# Mutating a minibinder against a Myxococcales carrier domain

The target is a carrier domain-containing protein from Myxococcales.

Target sequence, possibly one domain of the protein: MAVTRESLLAFLSKRTRADLTKVDDTAALFSSGVVDSFELASLMVWLEKQTGARINPSDITVDNLDSIARILAYASSR

Starting binder sequence: SDEEEEALERFVRRIAKAFKKRLAKLSPEERREAERRVAEQVERAEAAGFSRRLLANPAFRFFLLLFDLLRNQ

Backbone model:
């Protein structure tokens, strides 16, 4: 039930076309086009399941979600 | 799976409702361009095996449009 770097990378690697093993944890994912909107929607549903908390619409921002590091920080704050 | 798609539909419907005002502020040109990019994403998702029922759901397409616009801020 925990969001870790390992579980997040496993989730993203199964759903994206990009090779995420070479992506820096701070590299832009969604604003760069590496991850599309459909993949992001799937990620957010997954995050709700792993954290047990609903994602507020106001939390759906580049600041919270646009890199592995930001996603991990957001998930741990839930 | 049907369970995963149901969860996705519920989530996107909730988010789309909250962001309706933001989408209303787009210029017609901005909206048409974003819809073109969303159509490409839907085609890829269909090729990846997602059901046509989910992909035809207006709330789902609305959510994809919304997020595409957030990406291009």
């Amino acid at each position: 039930m925990a969001v870790t770097r390992e579980s997040l990378l496993a989730f993203l690697s199964k759903r994206t076309r990009a090779d995420l093993t070479k992506v820096d944890d701070t590299a832009a994912l969604f604003s760069s086009g590496v991850v599309d909107s459909f993949e992001l929607a799937s990620l957010m549903v997954w995050l709700e399941k792993q954290t047990g908390a609903r994602i507020n619409p106001s939390d759906i921002t580049v600041d919270n979600l646009d890199s592995i590091a930001r996603i991990l920080a957001y998930a741990s704050s839930r | 799976s049907d369970e995963e798609e149901e969860a996705l539909e519920r989530f996107v419907r909730r988010i789309a409702k909250a962001f309706k005002k933001r989408l209303a502020k787009l210029s017609p040109e901005e909206r048409r361009e974003a819809e073109r990019r969303v159509a490409e994403q839907v085609e890829r998702a269909e090729a990846a095996g997602f059901s046509r029922r989910l992909l035809a759901n207006p709330a789902f397409r609305f959510f994809l449009l919304l997020f595409d616009l957030l990406r291009n801020q």

All structures and effects on binding described here come from computation, and none has been measured.

## 1. L8P + Q41M

Binder L8, in helix 1, rests against target A41. Binder Q41, in helix 2, touches target D36 and hydrogen-bonds to S37 and the backbone of S37 and F38. The mutant ranks far worse than the starting design and is discarded. It has no reliable modelled placement. Proline may distort helix 1, and methionine cannot reproduce glutamine's hydrogen bonds, so either could be responsible.

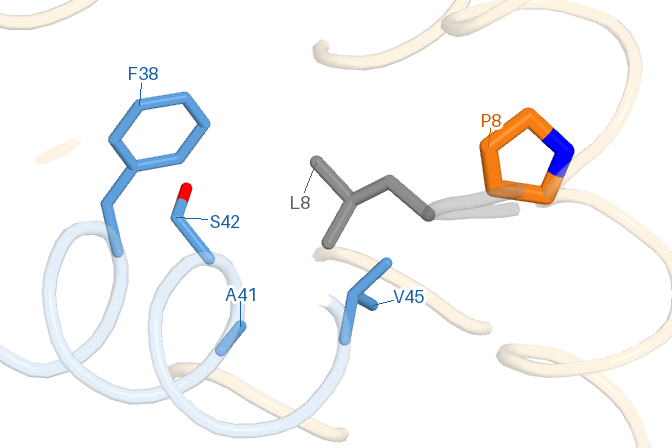
L8P overlaid on the earlier pose, with the old side chain gray, the new one orange, and target F38, A41, S42 and V45 blue. In every panel, a dashed line is a polar contact in that particular model; the text goes by what most predictions agree on, which may be fewer bonds.

## 2. E4L + F60Y

E4, in binder helix 1, grazes target R15, while F60, in helix 4, lies against target F38. The modelled interaction gets much weaker, and the pair is dropped. The binding geometry is uncertain, but a poorly accommodated tyrosine hydroxyl or the loss of an acid near R15 might contribute.

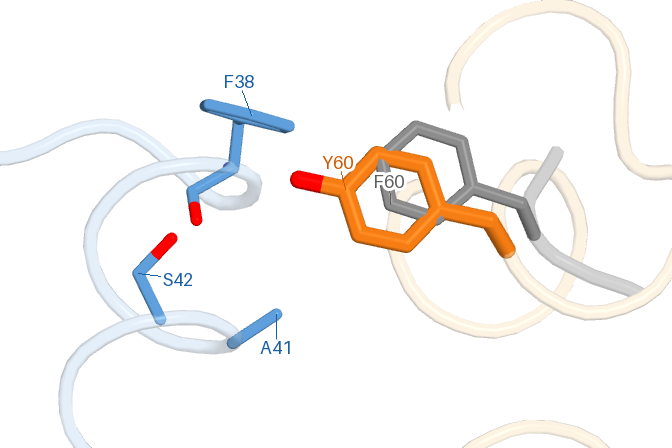
F60Y superimposed on the earlier pose beside target F38, A41 and S42.

## 3. L8I

The binder leucine that contacts target A41 becomes its β-branched isomer. The mutation is predicted to be neutral and is not adopted. I8 meets target S42 instead, while binder L55 gains contact with target F38, and binder F63 with target L40. An aliphatic side chain of equal size apparently offers an equivalent way to pack.

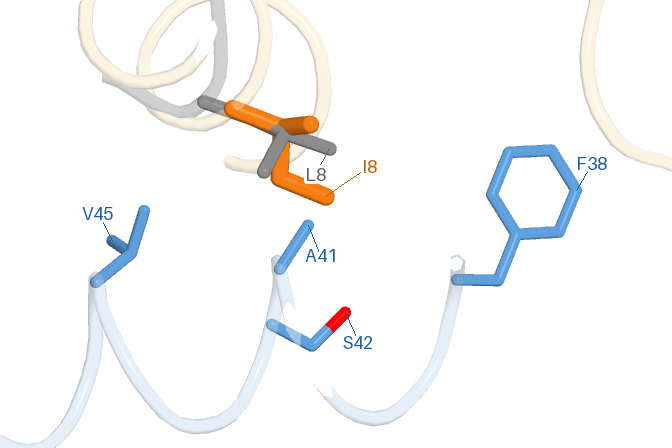
L8I with target F38, A41, S42 and V45.

## 4. L8W

The same leucine beside target A41 now becomes tryptophan. This mutant is inferior by the score, so leucine stays. No dependable pose emerges. Since isoleucine is tolerated, the indole may simply be too bulky for the space against the target helix.

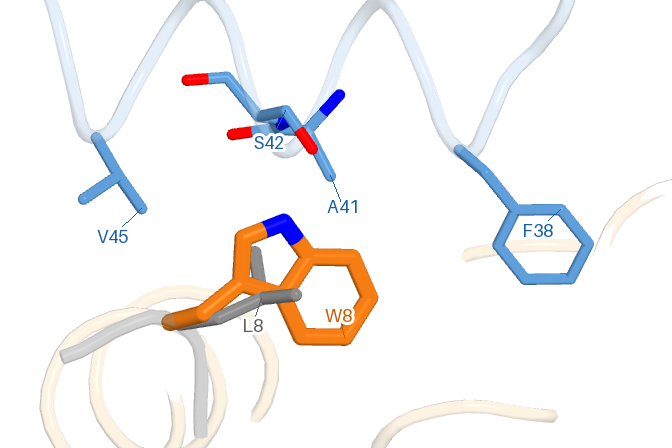
L8W beside target F38, A41, S42 and V45.

## 5. A7Y + F63L

A7, in binder helix 1, scarcely reaches target V45, and F63, in helix 4, covers target A41 and M44. The mutant ranks about level with the best design so far and is set aside. Y7 lies against target V45 and K49 and hydrogen-bonds to E48, while L63 keeps only A41. Other contacts shift too, with binder L8 losing target A41. Gains around the tyrosine may offset losses elsewhere.

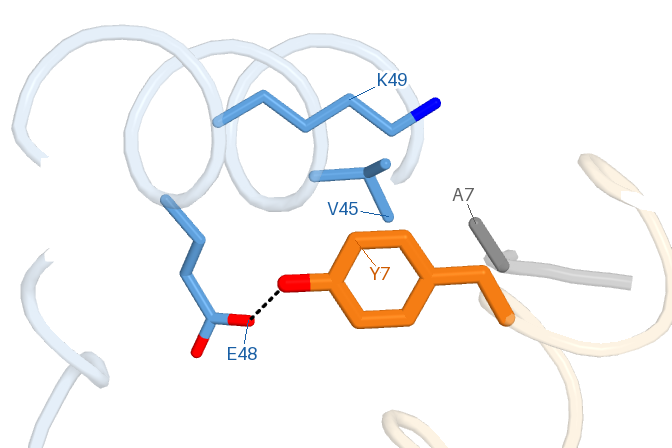
A7Y with target V45, E48 and K49.

## 6. R14I + Q41E

R14, in binder helix 1, forms a salt bridge with target E48, hydrogen-bonds to the I55 backbone and touches R54 despite their like charges. Binder Q41 engages target D36, S37 and F38. Replacing both is predicted to be strongly deleterious, and neither change is kept. The pose is unresolved, but isoleucine cannot make arginine's polar bonds, and glutamate may be repelled by target D36.

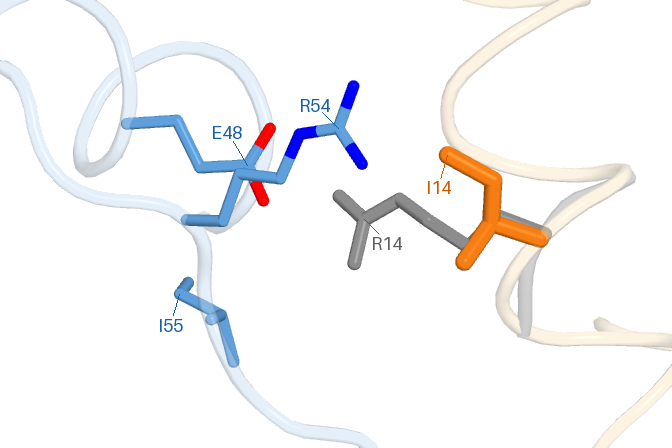
R14I laid onto the earlier pose near target E48, R54 and I55.

## 7. F11L + L64F

F11, in binder helix 1, spans target M44, V45 and E48, while L64, in helix 4, contacts target S37 and F38. Exchanging their side chains leaves the modelled interaction essentially unchanged, and the originals remain. L11 retains M44 and V45, F64 keeps both partners, and binder F63 gains target S37. Both sites seem to accept either large hydrophobic residue, although opposing effects could cancel.

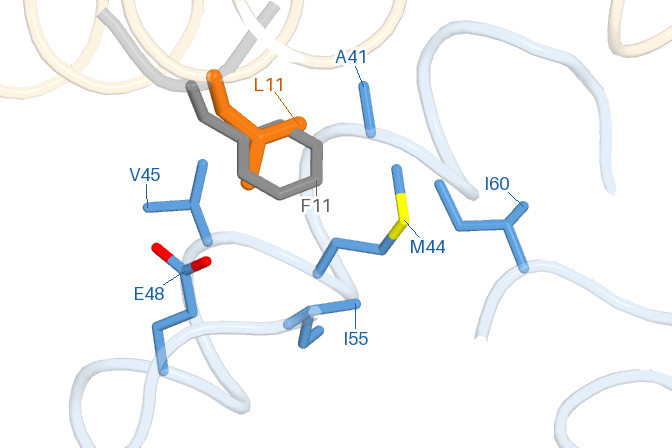
F11L among target A41, M44, V45, E48, I55 and I60.

## 8. Q41K

Lysine replaces the binder glutamine that touches target D36 and bonds to S37 and F38. The predicted effect is neutral, and the mutation is not retained. K41 keeps only a hydrogen bond to S37. Binder L55 gains target F38, while binder R71 loses target S31. The full glutamine network thus appears dispensable, perhaps because a positive charge suits the neighbourhood of D36.

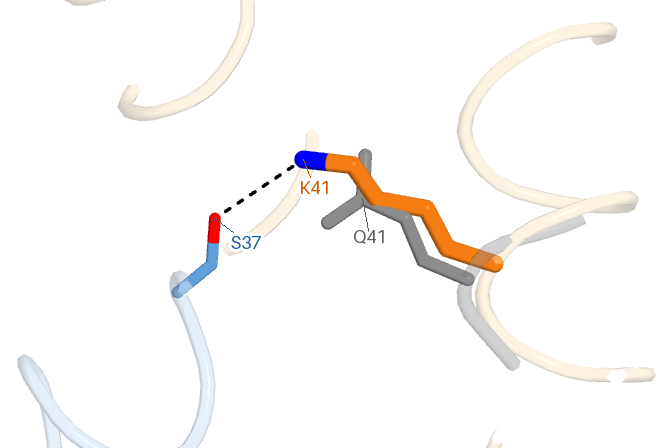
Q41K and target S37, with the old binder laid onto the new pose.

## 9. R14I + F19H

Both mutations lie in binder helix 1, where R14 bonds to target E48 and I55, and F19 leans on target P57. The mutant is far inferior by the score and is rejected. It cannot be placed with confidence. Losing the arginine's bonds is a plausible cause, though a more polar ring beside P57 may also matter.

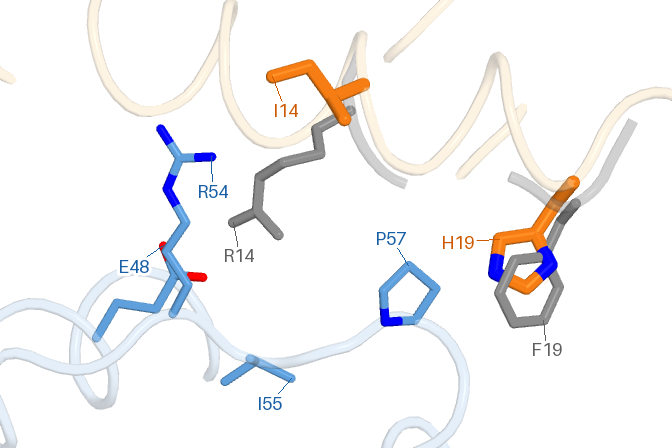
R14I + F19H overlaid on the earlier pose with target E48, R54, I55 and P57.

## 10. R14F + F19Q

Binder R14, the salt-bridge partner of target E48, becomes aromatic, while binder F19 gives up its ring against target P57. The modelled interaction gets much weaker, with no trustworthy geometry, and the pair is discarded. Every mutant lacking R14 has fared badly, which suggests that its polar bonds matter, but each carries a second mutation.

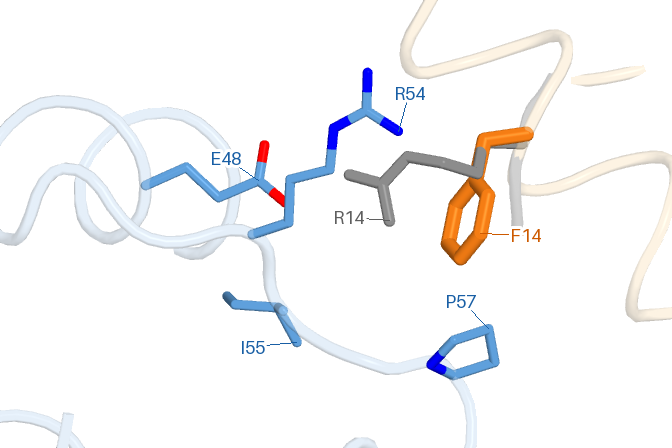
R14F superimposed on the earlier pose near target E48, R54, I55 and P57.

## 11. E4L + F67Y

Binder E4 makes marginal contact with target R15, and F67, in helix 4, nestles against target F30, S37 and L40. The mutant ranks far worse, leaving the starting design in place. Its pose is uncertain. Burying a hydroxyl among largely nonpolar residues could be costly, but E4L, shared with mutant 2, could equally explain the result.

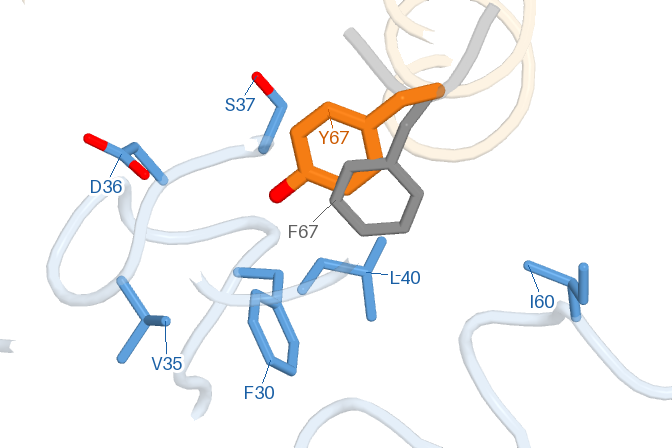
F67Y among target F30, V35, D36, S37, L40 and I60.

## 12. F50Y + F60V

Binder F50, in a loop, and F60, in helix 4, both press on target F38. This pair is predicted to be beneficial, and the mutant becomes the best design so far. Y50 and V60 each still touch F38, and L55 of binder helix 3 joins them. A smaller residue at position 60 may let the binder settle around the target ring, although the tyrosine's contribution cannot be separated.

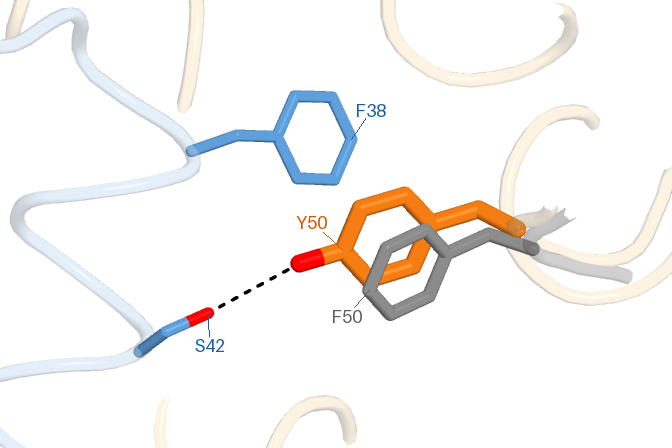
F50Y beside target F38 and S42.

## 13. F11E + F19V

In binder helix 1, F11 covers target M44, V45 and E48, and F19 contacts target P57. The mutant ranks far below the best design so far and is dropped. No reliable arrangement is found. Glutamate is probably ill suited to a nonpolar patch bordered by the acidic E48, and valine may reach P57 less well.

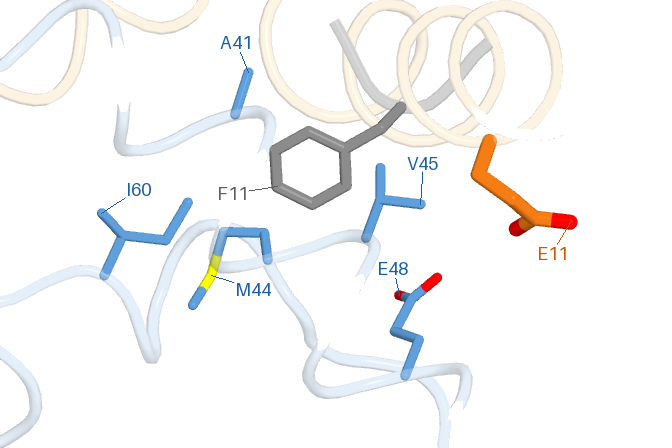
F11E with target A41, M44, V45, E48 and I60.

## 14. F67W + L70I

In the best design so far, binder F67 touches target F30, L40, M44 and I60, while its helix 4 neighbour L70 has no consistent partner. The modelled interaction gets stronger, and both mutations are carried forward. W67 spans target L40, I60, T61 and V62, and I70 also meets I60. Binder F63 gains target L40, while binder R71 loses target F30. Fuller hydrophobic coverage around I60 is a likely reason, and both mutations may contribute.

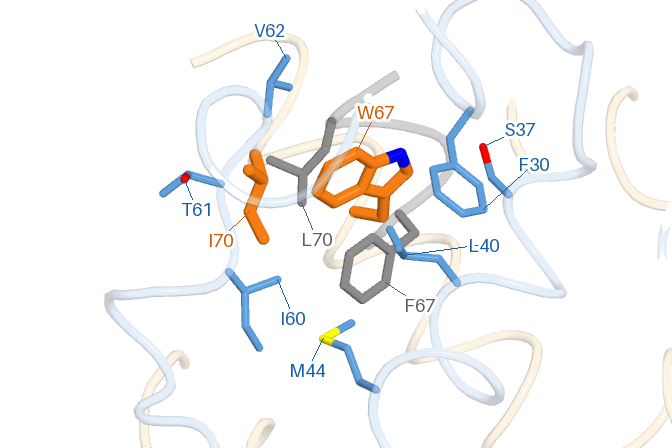
F67W + L70I with target F30, S37, L40, M44, I60, T61 and V62.

## 15. V60Q

Binder V60, in helix 4, now only brushes target F38. The glutamine mutant is superior by the score and becomes the best design so far. Q60 lies against F38 and hydrogen-bonds to its backbone, while binder L8 loses a contact with target S42. Here the gain belongs to a single mutation, probably because the longer side chain restores packing and brings an amide to the backbone.

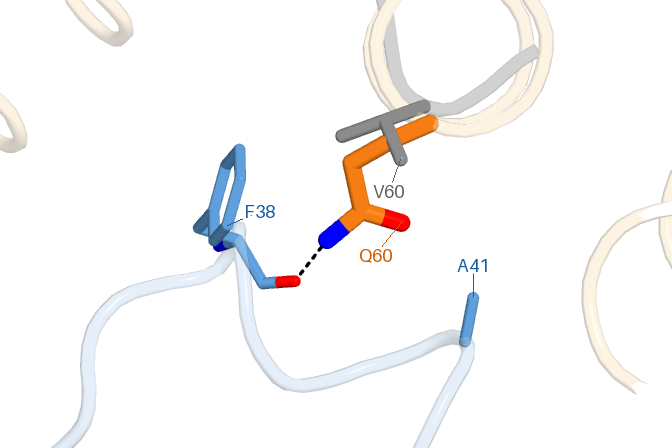
V60Q beside target F38 and A41.

## 16. L8I + A48R

Binder L8 rests on target A41, whereas A48, in helix 2, makes no lasting contact. The mutant ranks better, and both mutations are kept. I8 shifts to target S42. R48 touches target R17, hydrogen-bonds to the G33 backbone and forms a salt bridge with D36. Meanwhile, binder Q60 loses its backbone hydrogen bond, and binder F63 loses target M44. Because L8I alone is neutral in the starting design, the arginine is the likelier source of the gain.

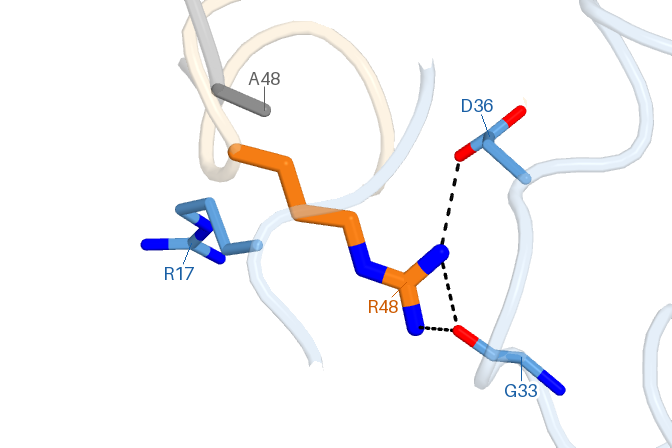
A48R with target R17, G33 and D36.

## 17. I15H + R48Q

I15, in binder helix 1, contacts target P57 and I60, and binder R48 engages target R17, G33 and D36. The pair is predicted to be deleterious and is not adopted. H15 keeps P57, loses I60 and hydrogen-bonds to the target I55 backbone, a bond that binder R14 gives up. Q48 hardly reaches R17 and D36. The lost salt bridge and hydrophobic packing probably outweigh new contacts made by binder E4, A7 and I8.

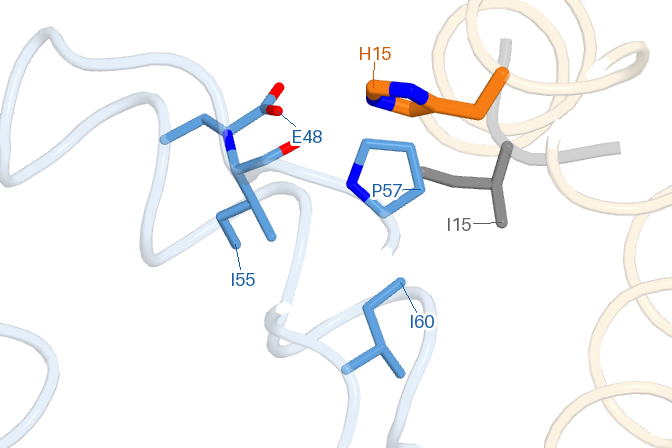
I15H near target E48, I55, P57 and I60.

## 18. A7G + F11V

Two side chains shrink in binder helix 1: A7, which grazes target V45, and F11, which covers target M44, V45 and E48. The modelled interaction gets much weaker, and both changes are rejected. G7 still skims V45, and V11 keeps M44 and V45 but loses E48. Binder I15 leaves target P57 and, with binder F63, gains target M44. Contacts alone explain little, since L11 has the same partners as V11 in the neutral mutant 7. Valine may fill the site less well, and both glycine and valine may destabilize the helix.

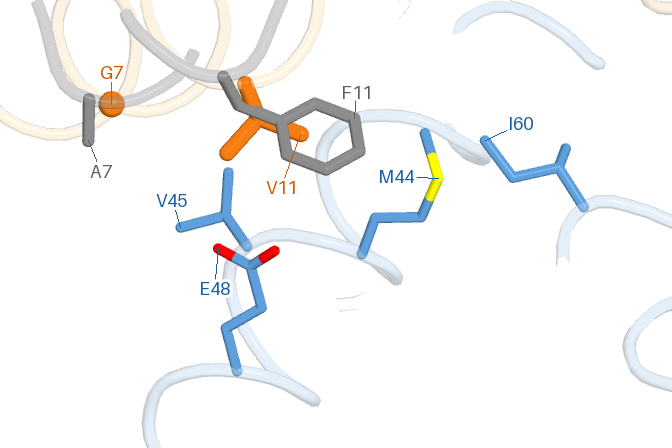
A7G + F11V with target M44, V45, E48 and I60.

## The resulting design

Mutant 16 is the best overall. It carries L8I + A48R + F50Y + F60Q + F67W + L70I, ranks far better than the starting design and has a confidently predicted interface.

Final binder sequence: SDEEEEAIERFVRRIAKAFKKRLAKLSPEERREAERRVAEQVERAEARGYSRRLLANPAQRFFLLLWDLIRNQ

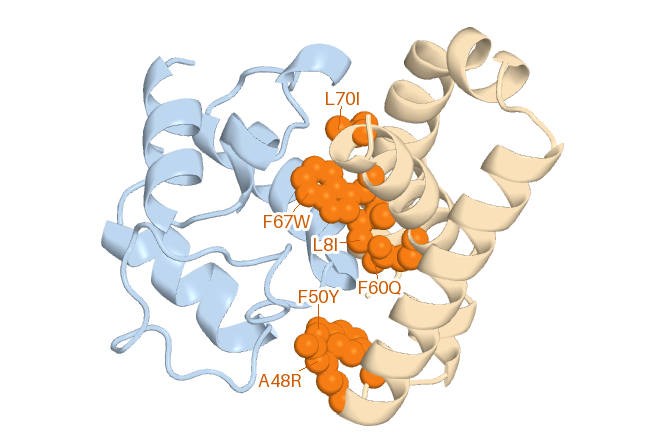
The whole final complex, with the target pale blue, the binder pale orange and side chains that differ from the start as orange spheres.

## What this target wants from a binder

The predictions favor broad hydrophobic coverage from binder helices 1 and 4. Position 11 suits phenylalanine, or possibly leucine, over target M44 and V45, and position 15 suits isoleucine against target P57 and I60. Binder F63, W67 and I70 together cover the target surface around L40 and I60. Target F38 is surrounded by binder V42, A45, L55, Q60 and L64, with glutamine preferred to valine at position 60.

Around this core, the predictions favor polar side chains that reach the target's acids. Binder R14 pairs with target E48 and binder R48 with target D36, and each also bonds to the target backbone. In the final model, binder Y50 hydrogen-bonds to target E39.

The predictions disfavor tryptophan at binder position 8, where leucine or isoleucine fits. Other cautions rest on paired mutations and are less certain: avoid proline or glycine in helix 1, a small or acidic residue at position 11, and replacement of either arginine. Changes to binder E4 or F19, methionine or glutamate at position 41, and tyrosine at position 60 or 67 also appear only in mutants predicted to bind much more weakly.